# Fitting a nanobody to a ferredoxin surface

How can a binder grip a surface where charged side chains, exposed backbone and greasy patches lie side by side? Polar groups that give up water need new partners, while hydrophobic ones need a close fit. That was the problem posed by a site of loops and strands on the ferredoxin subunit of a non-heme iron oxygenase.

The target sequence: MARFIEVARVEDVAPGTATVVQVGAAELALVNVNGTFFAIDNECTHRGGFLGEGEINTDWSDWAIECPLHGSVFDVRTGEVLNPPAPTPVRTYPVEVDGGVVKVSTE

The starting nanobody: QVQLQESGGGLVQAGGSLRLSCAASGSTSGISGMGWYRQAPGKQREFVAISTPNAINYAGSVKGRFTISRDNAKNTVYLQMNSLEPEDTAVYYCNVPLGRRDYWGQGTQVTVSA

Folding the sequences together gives this model.
Amino acid sequence: MARFIEVARVEDVAPGTATVVQVGAAELALVNVNGTFFAIDNECTHRGGFLGEGEINTDWSDWAIECPLHGSVFDVRTGEVLNPPAPTPVRTYPVEVDGGVVKVSTE
Amino acid sequence: QVQLQESGGGLVQAGGSLRLSCAASGSTSGISGMGWYRQAPGKQREFVAISTPNAINYAGSVKGRFTISRDNAKNTVYLQMNSLEPEDTAVYYCNVPLGRRDYWGQGTQVTVSA
């Protein structure tokens, strides 16, 4: 059974935005796409950059998070690279929303 | 390049269950996530669930009632829908995000009567 840790309240992460959250030793990007939350590794696989500080680029898709350093784009649903220079995907993590609270598991 | 074929939709009374299936064929190498969206009359298409190798995620409105699962050998994703409500009435679409494209099925109608 996966262990879920509270990381945010729903009202604290507006739709269409991302934020950085901590789950134990892991730093993740939490992304709110039209009321649905996704969690991925915070660090862009190119040369760092924090995806939770990036912007959703709706010219790509509603699920496209753009790294603020070099413009790599990732799909938050799968972690896959949509636009280089990032060479490899980021991990995705399970998210639960329960009673207005967003929880994430890294296990 | 990827073809998606859904099945399992239909009419059911509130409180009932349905199981949707979606099989992927064609150029399926590289598929990571397989999922479901739905579109109710007069509403925008909304996310329901996705299964990836690392995670399963659900929309809050279906959490605890719907279960996504996969048979990777068959490139098939399933959606078990329990405790159905009239508000779940929608066309349900299978979805595969692959590269810069999303692939979509034709949709299957689910109708939940009071």
């Amino acid at each position: 059974m996966a262990r879920f840790i509270e990381v945010a309240r729903v009202e604290d992460v507006a739709p269409g935005t991302a934020t950085v959250v901590q789950v134990g030793a892991a730093e993740l990007a939490l992304v709110n796409v039209n009321g649905t939350f996704f969690a991925i590794d915070n660090e862009c696989t190119h040369r760092g950059g924090f995806l939770g500080e990036g912007e959703i680029n709706t010219d790509w898709s509603d699920w496209a998070i753009e790294c603020p350093l070099h413009g790599s784009v990732f799909d938050v649903r799968t972690g896959e690279v949509l636009n280089p220079p990032a060479p490899t995907p980021v991990r995705t993590y399970p998210v639960e929303v329960d009673g207005g609270v967003v929880k994430v598991s890294t296990e | 390049q990827v073809q998606l074929q859904e099945s399992g939709g239909g009419l059911v009374q509130a409180g009932g269950s349905l199981r949707l299936s979606c099989a992927a064929s064609g150029s399926t190498s590289g598929i990571s996530g397989m999922g479901w969206y739905r579109q109710a009359p007069g509403k925008q298409r909304e996310f329901v669930a996705i299964s990836t190798p690392n995670a399963i995620n659900y929309a809050g409105s279906v959490k605890g009632r719907f279960t996504i699962s996969r048979d990777n050998a068959k490139n098939t994703v399933y959606l078990q829908m329990n405790s159905l409500e009239p508000e779940d009435t929608a066309v349900y679409y299978c979805n595969v995000p692959l590269g810069r494209r999303d692939y979509w099925g034709q949709g299957t109608q689910v109708t939940v009567s009071a």

Everything said here about structure and binding came from computed predictions, not measurements. Residues are numbered sequentially along each chain, with no antibody numbering scheme.

In the starting model, the binder's Tyr37, Ile50, Asn95, Pro97 and Asp102 gathered around target Arg77. All three binding loops, CDR1, CDR2 and CDR3, touched the target, as did the framework. Each step edited the running best, initially this starting design, and was judged against it.

## 1. G33I

The first edit, G33I in CDR1, was computed to be strongly unfavorable. Binder Gly33 had only grazed target Thr78, and with isoleucine the nanobody could not be placed reliably. Glycine has no side chain, so even a faint contact may have meant there was little room for a branched one.

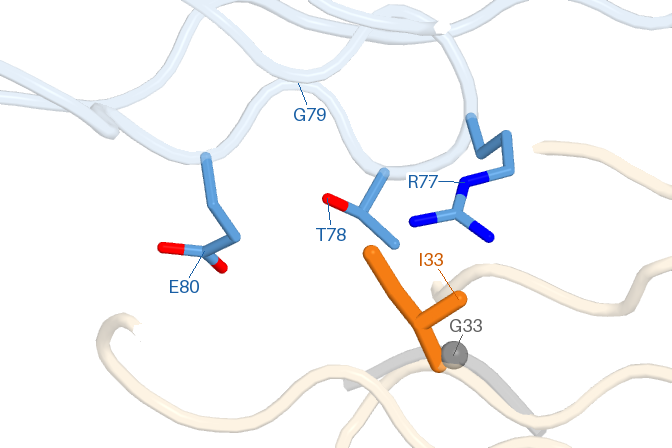
G33I laid onto the earlier pose near target Arg77, Thr78, Gly79 and Glu80, with the old residue gray, the new orange and the target's blue. The close-ups each come from a single predicted structure, whose polar contacts are dashed; the description keeps to bonds found in a majority of the models.

## 2. G33R

At the same position, G33R also came out as strongly unfavorable in the prediction. The light touch on target Thr78 gave way to an uncertain complex. Arginine might in principle have paired with target Glu80, but a charged replacement fared like a greasy one, suggesting a problem of size or backbone shape.

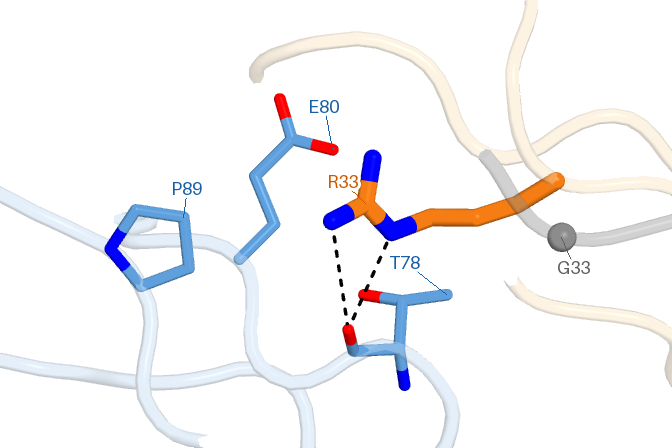
G33R with target Thr78, Glu80 and Pro89.

## 3. I50V

Trimming CDR2 with I50V was computed to be unfavorable. Binder Ile50 had rested against target Arg77, and valine yielded no dependable arrangement. Arginine offers a hydrocarbon stem and a flat face for packing, and valine, a carbon smaller, may have fallen short of them.

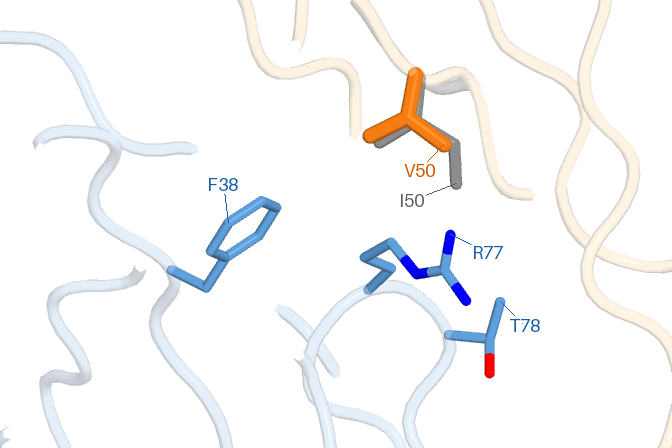
I50V with target Phe38, Arg77 and Thr78.

## 4. S32A, G33L and G99H

This step combined S32A and G33L in CDR1 with G99H in CDR3, and the computed result was highly unfavorable. Binder Ser32 had lain against target Glu80, while the glycines brushed target Thr78 and Leu82, respectively. No trustworthy complex remained. Bulk at position 33 was a plausible cause, though the edits could not be separated.

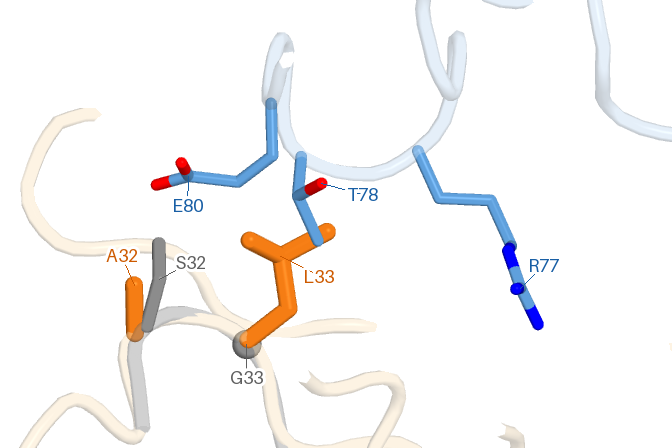
G33L and S32A laid onto the earlier pose, with target Arg77, Thr78 and Glu80.

## 5. N57L

Back in CDR2, N57L was computed to be very unfavorable. Binder Asn57 had hydrogen-bonded to the backbone of Val95, in a target strand, and the variant's placement was uncertain. Leucine is roughly similar in shape, but its side chain cannot make that bond.

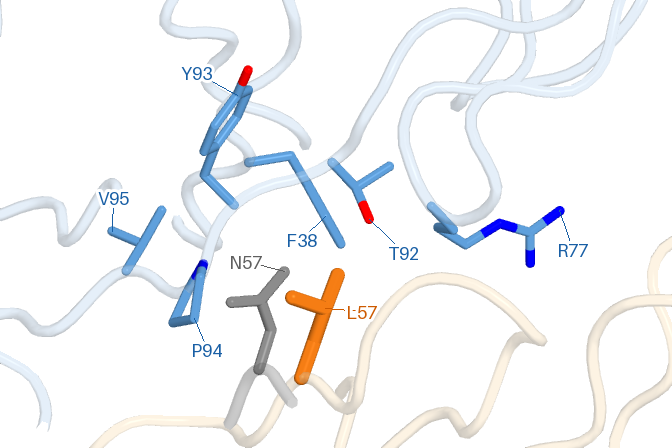
N57L with target Phe38, Tyr93, Pro94 and Val95 among its neighbors.

## 6. N57A

A smaller replacement, N57A, was unfavorable in the calculation. Alanine likewise removed the amide that bonded to target Val95, and left no reliable model. Since alanine could hardly have crowded the site, the polar group itself probably mattered.

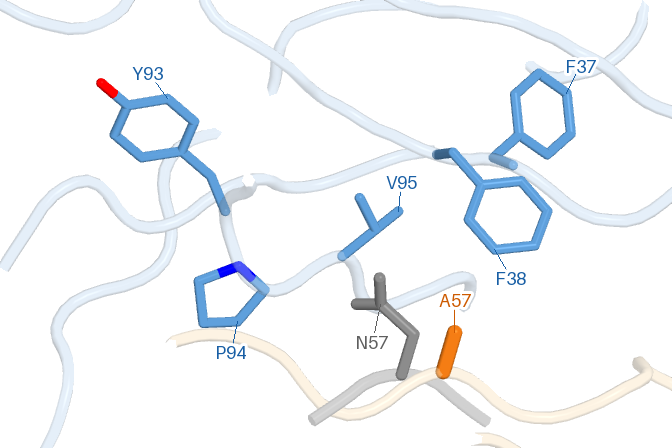
N57A with target Phe37, Phe38, Tyr93, Pro94 and Val95.

## 7. A55S

The CDR2 edit A55S was computed to be about neutral, so the starting design remained the running best. Binder Ala55 had nestled against target Thr92, Tyr93 and Pro94. Serine kept the packing with Tyr93 and Pro94 and hydrogen-bonded to Thr92. That bond may only have repaid the cost of taking a hydroxyl out of water.

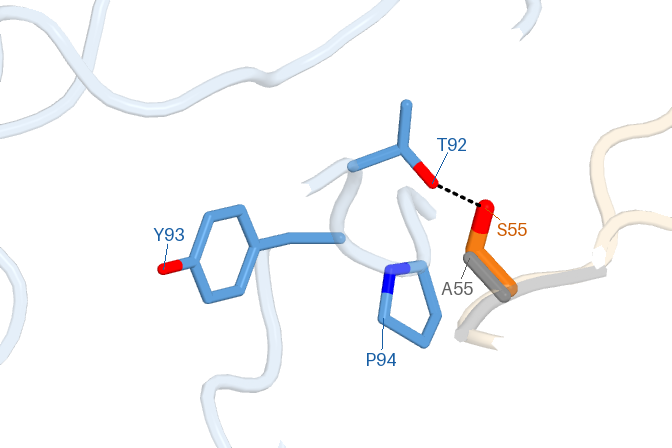
A55S with target Thr92, Tyr93 and Pro94.

## 8. G30S, N54W and A55S

Together, G30S in CDR1 and N54W and A55S in CDR2 were computed to be favorable, and all three entered the running best. Binder position 30 had no lasting target contact before or after. Where Asn54 had skimmed target Arg91, Thr92 and Pro94, the broad tryptophan ring lay against Arg91 and Thr92. Binder Ser55 again bonded to Thr92, and the unedited Ser32 gained a hydrogen bond to target Glu80. Tryptophan was an appealing explanation, but this step alone could not assign credit.

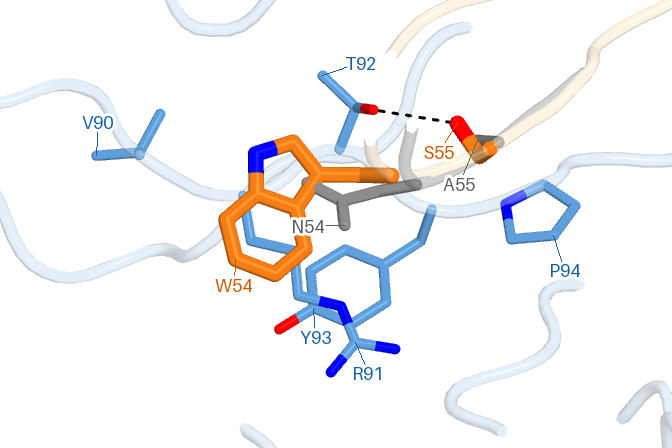
N54W and A55S beside the target stretch from Val90 to Pro94.

## 9. T52K

The prediction for T52K, in CDR2, was sharply unfavorable. Binder Thr52 had leaned on target Thr78 and hydrogen-bonded to target Thr92, whereas the lysine variant found no convincing position. A long, charged chain probably could not fit where a short polar one had bridged those threonines.

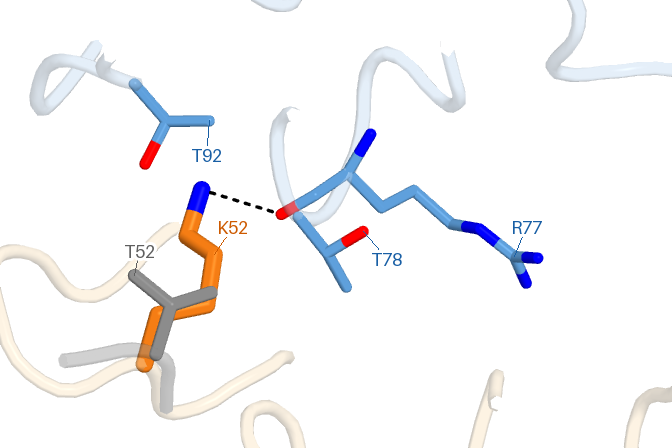
T52K with target Arg77, Thr78 and Thr92.

## 10. S32Q, S55R and D102N

Editing all three loops with S32Q, S55R and D102N was computed to be strongly unfavorable. Binder Ser32 and Ser55 had hydrogen-bonded to target Glu80 and Thr92, respectively, and Asp102 had formed a salt bridge with target Arg77. Neutralizing Asp102 could have eased repulsion from nearby target Asp75, but at the price of that bridge. With both serines enlarged too, and the complex unresolved, no single edit could be blamed.

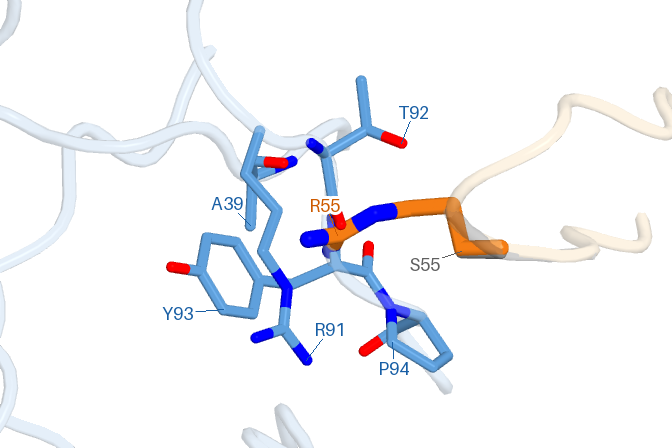
S55R laid onto the earlier pose, with target Ala39 and Arg91 through Pro94.

## 11. S55P

Next came S55P, which was computed to be unfavorable. Proline still met target Pro94, but gave up serine's packing with target Tyr93 and its bond to Thr92. Binder Thr52 lost its own bond to Thr92 as well, suggesting that proline's constrained backbone had disturbed the loop around it.

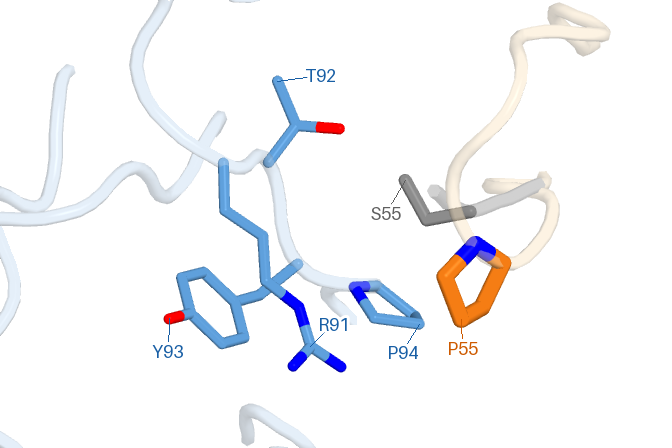
S55P with target Arg91, Thr92, Tyr93 and Pro94.

## 12. N57R

With N57R, the computed effect was very unfavorable. In the running best, Asn57 touched target Pro94 and bonded to the Val95 backbone; the arginine variant could not be positioned with confidence. Arginine can donate hydrogen bonds too, so the site apparently needed asparagine's short reach as well as its polarity.

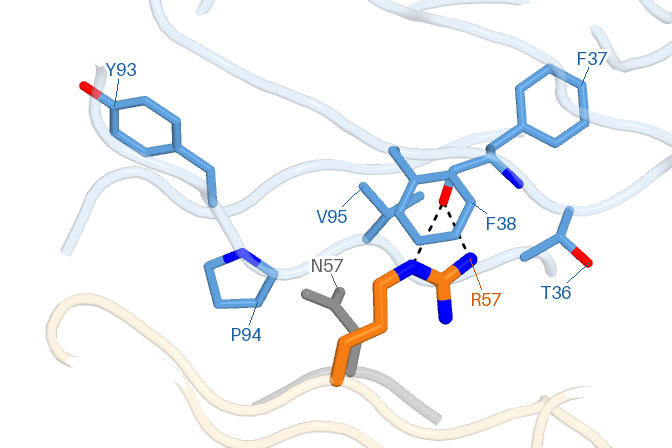
N57R with target Thr36 through Phe38 and Tyr93 through Val95.

## 13. L98G

Removing a CDR3 side chain with L98G was computed to be favorable, and the edit was carried forward. Neither leucine nor glycine held a persistent contact with the target, so the contacts did not explain the gain. Glycine may have let the loop adopt a more comfortable shape.

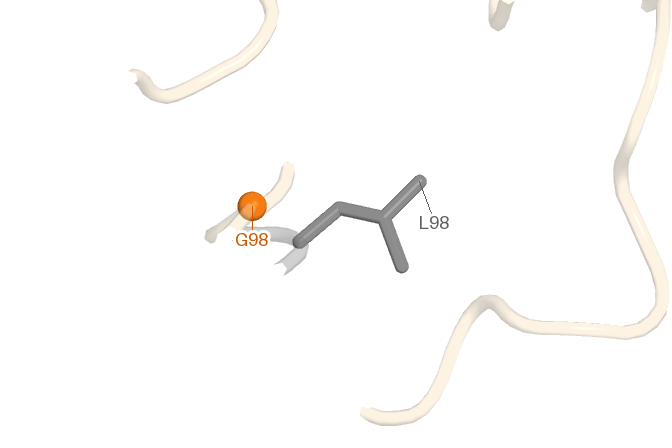
L98G, with no target residue near enough to be drawn.

## 14. T52N

In CDR2, T52N was favorable by computation and joined the running best. Asparagine preserved threonine's hydrogen bond to target Thr92, and exchanged the packing against target Thr78 for a bond to the backbone of target Arg77. Unlike lysine, a compact neutral amide seemed well suited to linking these target loops.

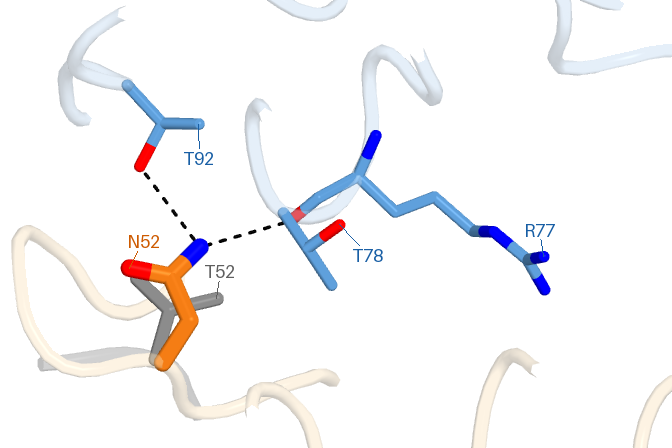
T52N with target Arg77, Thr78 and Thr92.

## 15. W54N

Restoring the original residue with W54N was computed to be strongly unfavorable. Binder Trp54 had covered target Arg91 and Thr92, while asparagine scarcely reached Thr92. This reversal isolated one edit from step 8 and supported the value of the tryptophan, probably because its wide ring supplied packing that a small amide could not.

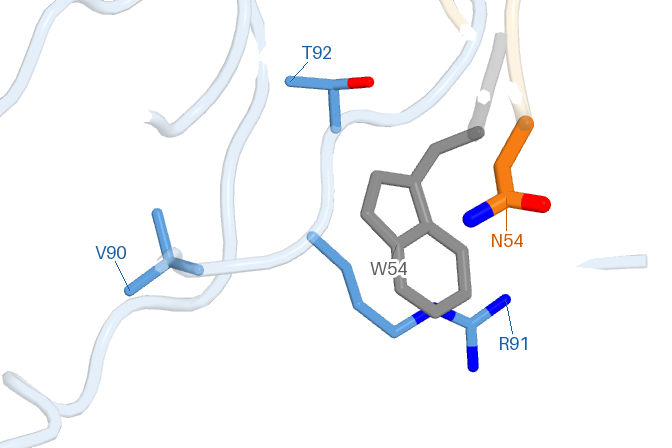
W54N with target Val90, Arg91 and Thr92.

## 16. S55L

Next door, S55L gave a highly unfavorable prediction. Serine had bonded to target Thr92 while fitting against Tyr93 and Pro94, and leucine left the binding geometry in doubt. Given that alanine and serine had performed alike, the likeliest reading was a space too tight for leucine.

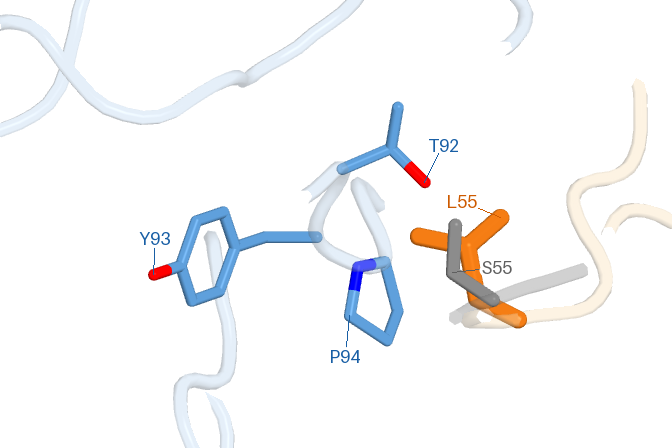
S55L with target Thr92, Tyr93 and Pro94.

## 17. N52Q, G99L and R100G

The combination of N52Q in CDR2 with G99L and R100G in CDR3 was computed to be strongly unfavorable. Binder Asn52 had linked target Arg77 and Thr92, Gly99 had lightly touched target Trp60 and Leu82, and Arg100 had rested on Trp60. No credible complex emerged. Glutamine's extra carbon might have misplaced the amide, but either CDR3 edit could also have been responsible.

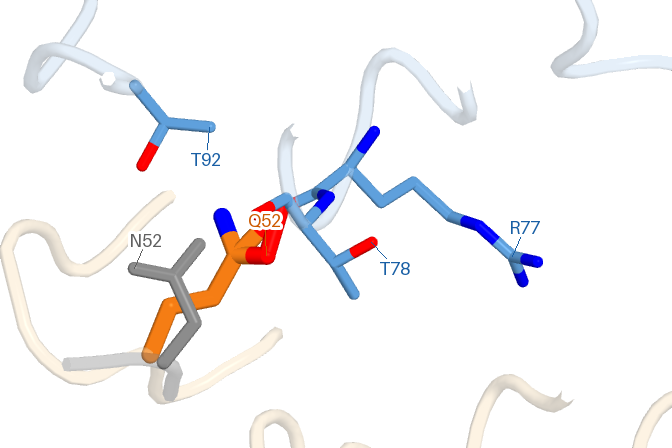
N52Q with target Arg77, Thr78 and Thr92.

## 18. G99K

On its own, G99K in CDR3 was computed to be favorable and was kept. Where glycine had hardly met target Trp60 and Leu82, lysine settled against Leu82, although binder Arg100 lost its packing with Trp60. Lysine formed no salt bridge, so its hydrocarbon stem may have been the useful part.

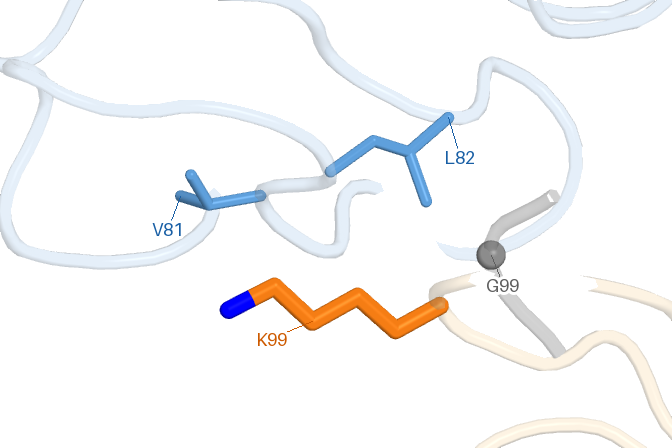
G99K with target Val81 and Leu82.

## What this target asked of a binder

The overall best design carried G30S, T52N, N54W, A55S, L98G and G99K. It was computed to be far more favorable than the start, and its interface was predicted with confidence.

Its sequence: QVQLQESGGGLVQAGGSLRLSCAASGSTSSISGMGWYRQAPGKQREFVAISNPWSINYAGSVKGRFTISRDNAKNTVYLQMNSLEPEDTAVYYCNVPGKRRDYWGQGTQVTVSA

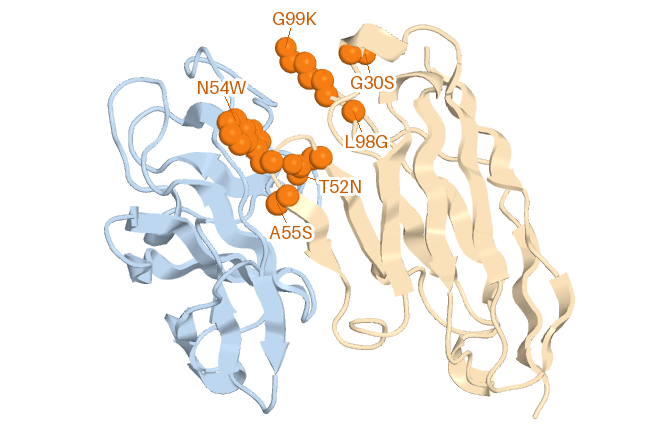
The whole final complex, with the target pale blue, the binder pale orange and the side chains that differ from the start as orange spheres.

The predictions favored a binder that surrounded target Arg77, with packing from Ile50 and Pro97, a hydrogen bond from Tyr37 and a salt bridge from Asp102. Farther out, binder Tyr37 also met target Trp63, Phe47 lay on target Thr36 and Phe38, Lys63 paired with target Glu96, and Ser32 bonded to target Glu80. Of these binder residues, only Ile50 was tested alone, and it was preferred to valine.

The clearest predicted preferences lay in CDR2. They were for short amides at 52 and 57 to bond with target backbone, a broad aromatic ring at 54 against target Arg91 and Thr92, and a small alanine or serine at 55. In CDR3, the models favored lysine at 99, against target Leu82, and glycine at 98, for reasons the contacts did not reveal.

The same predictions argued against bulk at binder position 33, lysine at 52, leucine or proline at 55, and giving up Trp54 or Asn57. They favored added size where a side chain could lie along the target's surface, and compact polar groups where the target offered its backbone.